# Designing a nanobody against a bacterial HIT protein

The target is a histidine triad (HIT) family protein from Betaproteobacteria. The site includes its loop from G116 to P120, a second loop at F97–G99, and helical residues A70–L72, A123, V124 and R127. The strand residue D75 supplies a negative charge.

Target sequence: MTACPLCAEAGLDVLWRDDLCRVILVDDADYPGFCRVILNRHVKEMTDLGEAERTRLMAVVFAVEAAVRAVLAPDKVNLASLGNMVPHLHWHVIPRFAGDRHFPDAIWAPPRRAAGPAAPADAVRPRLSEALAQRLGPSPG

Starting nanobody: DVQLQASGGGSVQAGGSLRLSCVASQNVSRFRVTGWYRQVPGSQRERVALIFGRVIDYAGSVEGRFTISRDNAKNSIYLQMNNLKPEDSAVYYCRAFRIDDYWGQGTQVTVSS

This is the structural model for those sequences.
């Protein structure tokens, strides 16, 4: 029996949370500002949620996209809910640049080029945390 | 094609200041990354200060002493270097990156004890 890695917070860099979900910063040097919105409860599919929870979760996803756009000014943002490997609802929010490692392909495809220079997580985190708080209010704890 | 012209290097005593300038042939706001690297002979080129959108990142060895800025109206990137130390002596290169990678020709900074 394999424990779900998203049910626990160990090893996750949480930027913002409420009673429904958490926003984490993904430690990926190729994609600074890559975030995930993770539902707090272990639920497999979006349609397993009631309408109010679905609406709220997507509002957080859109707030994260707006924050990423304001802080990183990407050429595009990718939004994806996959979960084949970890069937616990989470949304990827990925800033994309024309010269990034995989552009125009998805980040899970074979790379097209060497990674360009990237902002380290320590430089990105405080700016994203501030931008999220402005859009969603401060985390309740 | 983009050309970057670096200037402002020179010799100073330890504790002194210099301001480096890099003028681009195109609008610097179009680049995802702009900034400065430095290289001592026999070593790899190392990051000094970079701008990524609204994020600024400094190498730990220069944080608090150096300030990077960008002036879009002048197509320029600046590095204000205060409280210079002998270990800051190097050739300083400006960089601009979006898809292709552009480098300036370098400007020598020499800091005497």
């Amino acid at each position: 029996m394999t424990a779900c890695p998203l049910c626990a917070e160990a090893g996750l860099d949480v930027l913002w949370r409420d009673d429904l979900c958490r926003v984490i910063l993904v430690d990926d040097a190729d994609y600074p500002g890559f975030c995930r919105v993770i539902l707090n409860r272990h639920v497999k599919e979006m349609t397993d949620l009631g309408e109010a929870e679905r609406t709220r979760l997507m509002a957080v996803v859109f707030a994260v996209e707006a924050a990423v756009r304001a802080v990183l000014a990407p050429d595009k943002v990718n939004l994806a809910s996959l979960g084949n490997m970890v069937p616990h609802l989470h949304w990827h929010v990925i800033p994309r640049f024309a010269g990034d490692r995989h552009f125009p392909d998805a980040i899970w495809a074979p790379p097209r080029r060497a990674a360009g220079p990237a902002a380290p997580a320590d430089a990105v985190r405080p700016r994203l945390s501030e931008a999220l708080a402005q859009r969603l209010g401060p985390s309740p704890g | 094609d983009v050309q970057l012209q670096a200037s402002g290097g020179g010799s100073v005593q330890a504790g002194g200041s210099l301001r480096l300038s890099c003028v681009a042939s195109q609008n610097v706001s179009r680049f995802r990354v702009t900034g400065w690297y430095r290289q001592v002979p026999g070593s790899q080129r190392e990051r000094v200060a970079l701008i990524f959108g609204r994020v600024i990142d400094y190498a730990g060895s220069v944080e608090g002493r150096f300030t990077i800025s960008r002036d879009n109206a002048k197509n320029s990137i600046y590095l204000q270097m205060n409280n210079l130390k002998p270990e800051d002596s190097a050739v300083y290169y400006c960089r601009a990156f979006r898809i292709d990678d552009y480098w300036g020709q370098g400007t020598q900074v020499t800091v005497s004890s």

Both chains are numbered sequentially, without an antibody numbering scheme. Substitutions always refer to the binder, and each variant is built on and compared with the template, the best design so far. All structures are computer models, and all binding effects are predictions drawn from them rather than measurements.

## Around the target's P117 loop

The first variant is R32G/F97S. In CDR1, R32 rests against target F97 and hydrogen-bonds to the backbone of target P117, while the binder's own F97, in CDR3, covers target G116 and P117. The pair is predicted to be strongly deleterious. No reliable binding pose emerges, perhaps because two large side chains give way to very small ones.

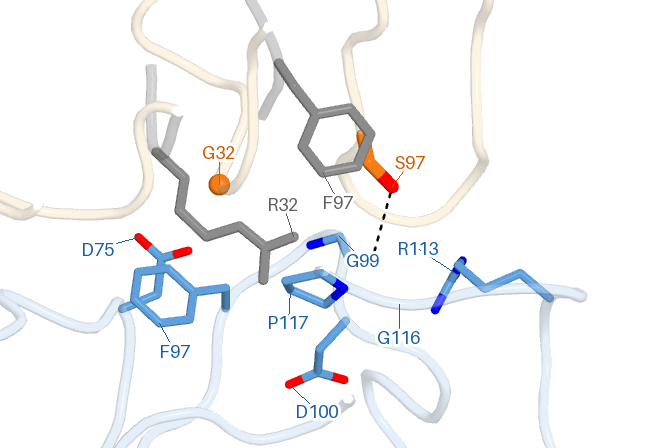
R32G/F97S near target F97, G116 and P117, with old side chains in gray, new ones in orange and target residues in blue. Here and below, any dashes link polar atoms that lie close in one sampled model; the discussion ignores those that don't recur across predictions.

F52L/F97L replaces two aromatic rings: binder F52 in CDR2, which lies against target A118 and A119, and binder F97 over the same loop. This too is predicted to be strongly deleterious, and the complex cannot be modelled with confidence. Leucine preserves hydrophobicity, so ring size or flatness may matter at one or both positions.

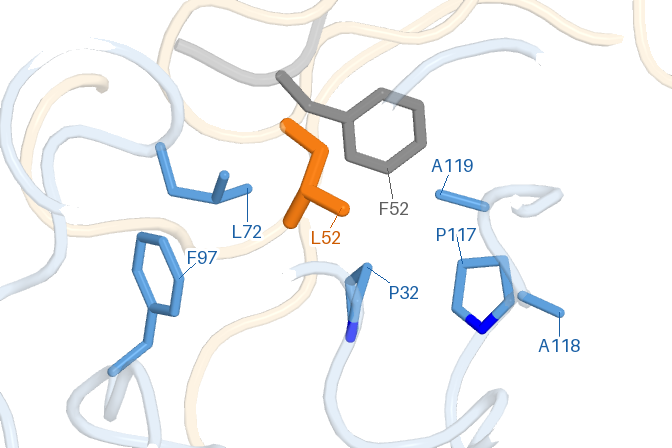
F52L beside target P117, A118 and A119.

In V33Q/D57I, the outgoing CDR1 valine touches target P117 and the CDR2 aspartate touches target P120. The predicted effect is deleterious. Q33 still meets P117 and adds a hydrogen bond to its backbone, while I57 contacts target A119 and A123 instead of P120. Binder V55 loses its contact with target V124. The new hydrogen bond may not repay the cost of burying a polar amide, though either substitution could be responsible.

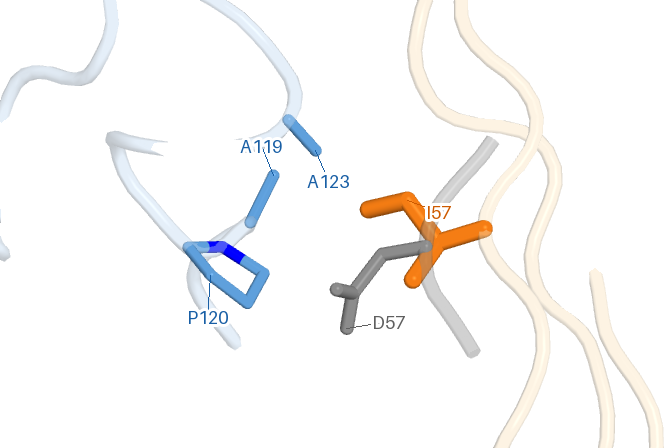
D57I with target A119, P120 and A123.

V33L/R95D alters two residues that both lean on target P117, one from CDR1 and one from CDR3. It is predicted to be strongly deleterious, leaving no dependable pose. Aspartate reverses the charge and lacks arginine's long aliphatic stem, a plausible problem beside proline, but its effect cannot be separated from the leucine's.

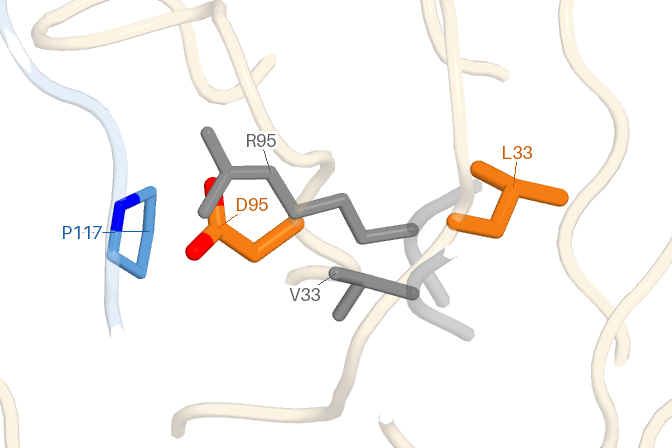
V33L/R95D around target P117.

R32F/F97Y returns to the binder residues that contact target F97 and the G116–P117 segment. The combination is predicted to be deleterious. F32 packs against target P32 and F97 but cannot make arginine's hydrogen bond to P117. Y97 keeps the original ring contacts and gains a hydrogen bond to the backbone of target G99. These exchanges do not clearly explain the decline.

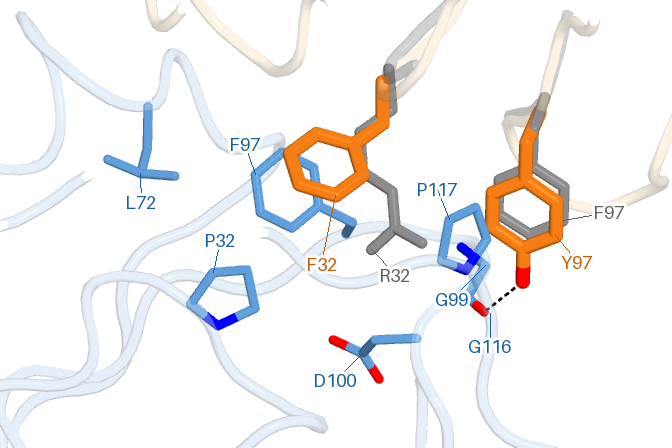
R32F/F97Y among target P32, F97, G99, G116 and P117.

## CDR2 and the neighboring loops

R54Y/D57F/R98L replaces three charged residues. In CDR2, the R54 side chain hydrogen-bonds to the backbone of target A70, and its main chain bonds to target V71 and R127. Binder D57 touches target P120, and R98 in CDR3 forms a salt bridge with target D75. The prediction is strongly deleterious, with no convincing pose. Loss of the salt bridge or crowding by the new rings could each contribute.

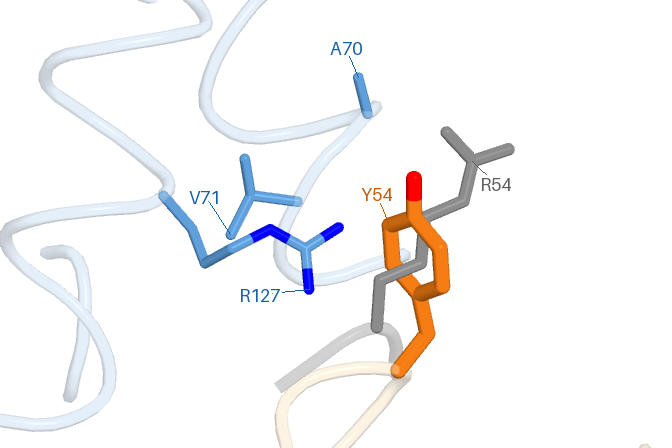
R54Y overlaid on the template's pose, near target A70, V71 and R127.

F52A/R98G removes the ring against target A118 and A119 together with the arginine paired with target D75. It is predicted to be strongly deleterious, and the binder's placement becomes uncertain. Neither replacement is likely to reach far enough to fill the vacated space.

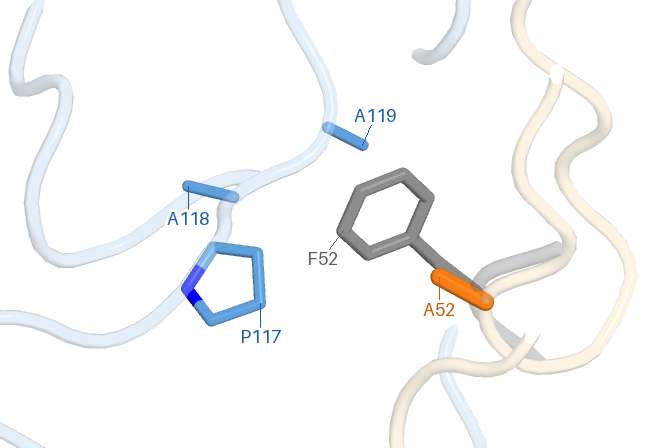
F52A overlaid on the template's pose, beside target P117, A118 and A119.

R32I/V33W/V55Y changes the CDR1 residues at target F97 and P117, plus a CDR2 valine that sits against target A123 and V124. A strongly deleterious effect is predicted, again without a trustworthy complex. Two large aromatics in place of valines may be more than the interface can accommodate.

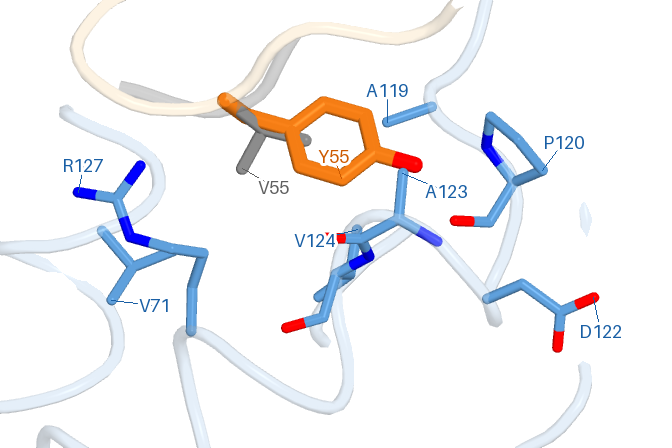
V55Y overlaid on the template's pose, near target A119, A123, V124 and R127.

With F52L/R95I/F97S, all three original residues line the target's G116–A119 stretch. This variant is predicted to be strongly deleterious and yields no well-defined pose. Every side chain becomes smaller, which probably leaves the loop poorly enclosed.

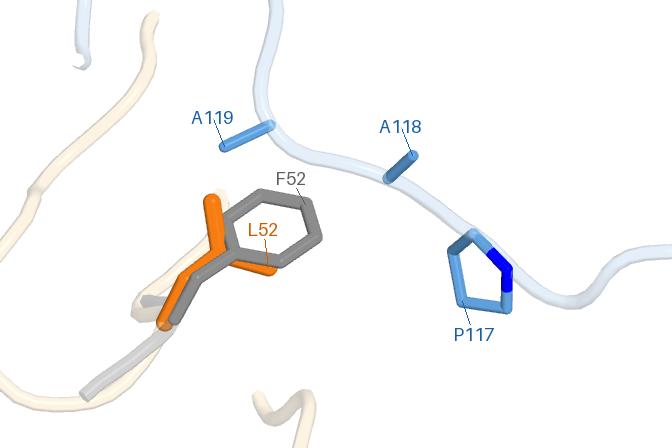
F52L overlaid on the template's pose, with target P117, A118 and A119.

R32S/F52G/R54E spans the site, from the contacts of R32 with target F97 and P117, through F52 at target A118 and A119, to R54 at target A70, V71 and R127. It is predicted to be strongly deleterious, and no pose is credible. Like every variant so far that loses the F52 ring, it carries other changes, so the ring's importance remains an inference.

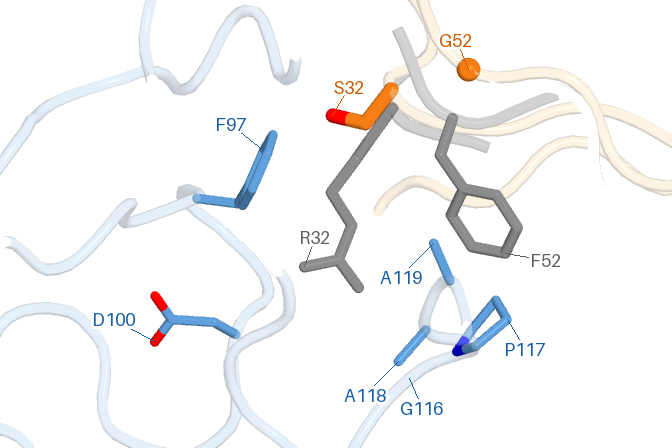
R32S/F52G overlaid on the template's pose, near target F97 and G116–A119.

R54L changes only the arginine that hydrogen-bonds to target A70, V71 and R127. The substitution is predicted to be beneficial, and it becomes the template. Leucine gives up the bond to A70, keeps the backbone pairing with V71, and packs against that valine. Nonpolar contact seems to suit this setting, and the bond to A70 appears dispensable.

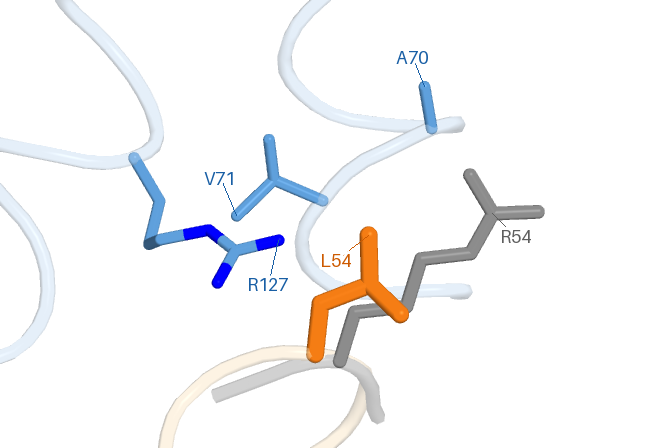
R54L beside target A70, V71 and R127.

## CDR1 and the rest of the interface

R30I/V33F combines a change at R30, which has no persistent target contact, with one at the valine touching target P117. The pair is predicted to be beneficial and is carried forward. I30 likewise makes no lasting contact, whereas F33 reaches both P117 and A118. Binder L50 and V55 gain contacts with target A119, and binder I99 with target G99.

Aromatic rings pack well against proline, so F33 is the likelier contributor, although it is not tested alone. The earlier variants with glutamine, leucine or tryptophan here all carry other substitutions and cannot establish a size rule.

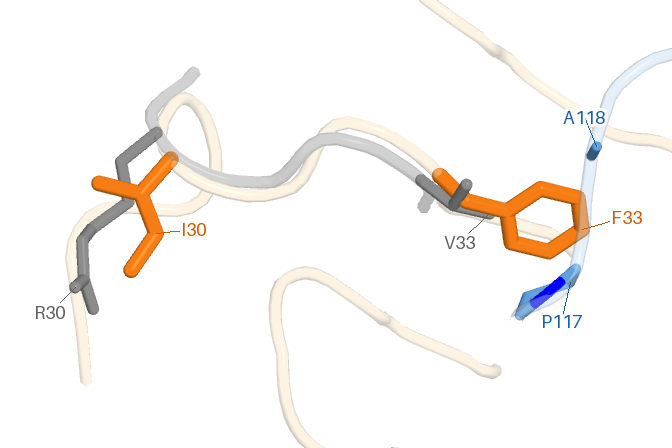
R30I/V33F with target P117 and A118.

I99V shortens a CDR3 side chain that contacts target A98 and G99. It is predicted to be neutral, so the template keeps isoleucine. Valine makes the same contacts, suggesting that the extra carbon adds little.

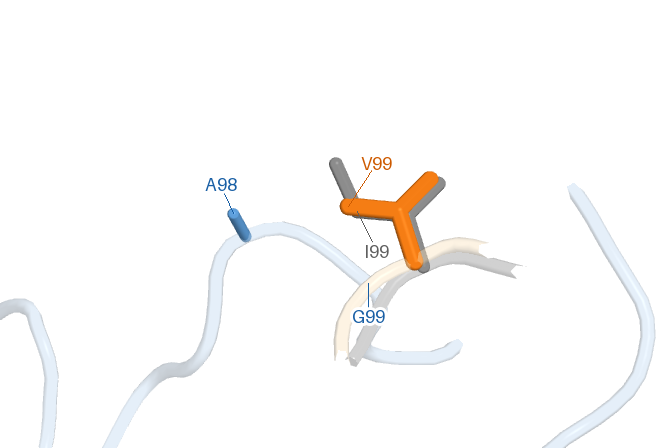
I99V next to target A98 and G99.

Next comes R32T/T34I/L54R. In the current template, R32 touches target F97, hydrogen-bonds to the backbone of target A73 and forms a salt bridge with target D75. Binder T34 has no stable target contact, while L54 packs against target V71 and makes main-chain hydrogen bonds to V71 and R127. Together the substitutions are predicted to be beneficial, giving a new template.

T32 retains only the F97 contact, I34 remains out of steady contact, and R54 keeps just the backbone pairing with V71. Binder F97 now also reaches target G99. With more interactions lost than gained, the contacts do not account for the improvement. Nor does it show that arginine beats leucine at 54, since the CDR1 changes could mask a cost.

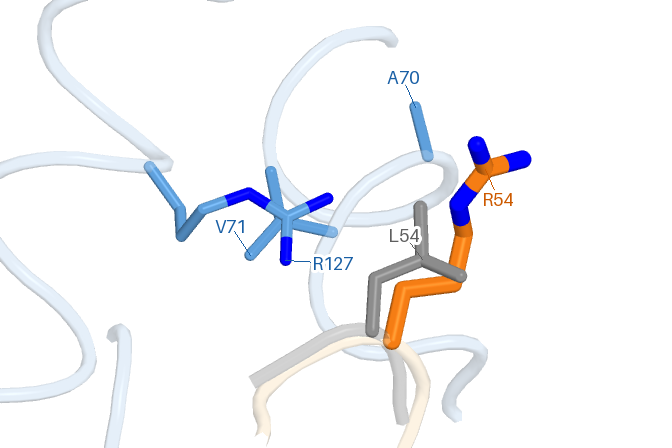
L54R near target A70, V71 and R127.

V55P replaces the CDR2 valine now resting on target A119 and A123. It is predicted to be strongly deleterious, with no reliable pose. Proline restricts the backbone and removes an amide hydrogen, which may distort the turn that pairs binder residue 54 with target V71.

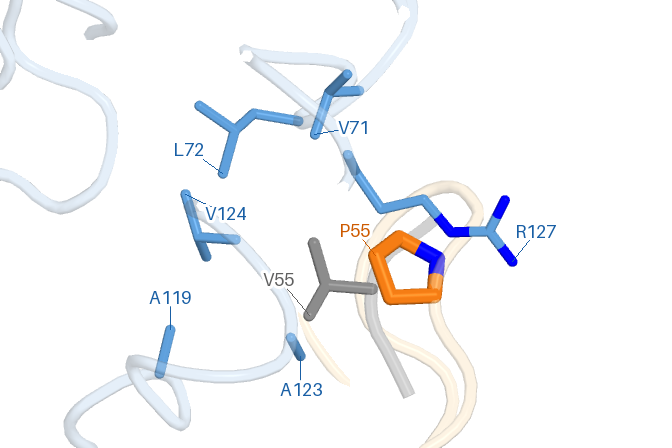
V55P among target V71, A119, A123 and V124.

## What the target asks of a binder

The best design is R30I/R32T/V33F/T34I, with position 54 back at its original arginine. It is predicted to bind far better than the start, and its interface is modelled with confidence.

Final nanobody: DVQLQASGGGSVQAGGSLRLSCVASQNVSIFTFIGWYRQVPGSQRERVALIFGRVIDYAGSVEGRFTISRDNAKNSIYLQMNNLKPEDSAVYYCRAFRIDDYWGQGTQVTVSS

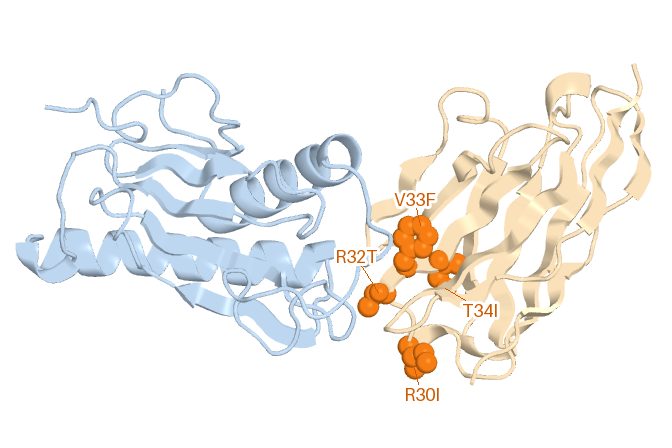
The final complex, with the target in pale blue, the binder in pale orange and side chains that differ from the start as orange spheres.

The predictions favor a largely nonpolar enclosure for the target's G116–A119 loop. Binder phenylalanines at 33, 52 and 97 provide most of it, assisted by L50, V55 and R95. Binder F52 also reaches target P32, L72 and F97.

Polar contacts supplement this packing. Binder R98 pairs with target D75 and bonds through its backbone to target G99, while framework R47 hydrogen-bonds to the backbone of target A118. At binder position 54, backbone pairing with target V71 persists with either leucine or arginine. Threonine can serve at 32, and either isoleucine or valine at 99.

The models argue most directly against proline at 55. Evidence from combined substitutions also discourages shrinking F52 or F97 and replacing R95 or R98. Added hydrogen bonds are no guarantee of better predicted binding, and the safer course is to preserve close packing around the target's P117 loop.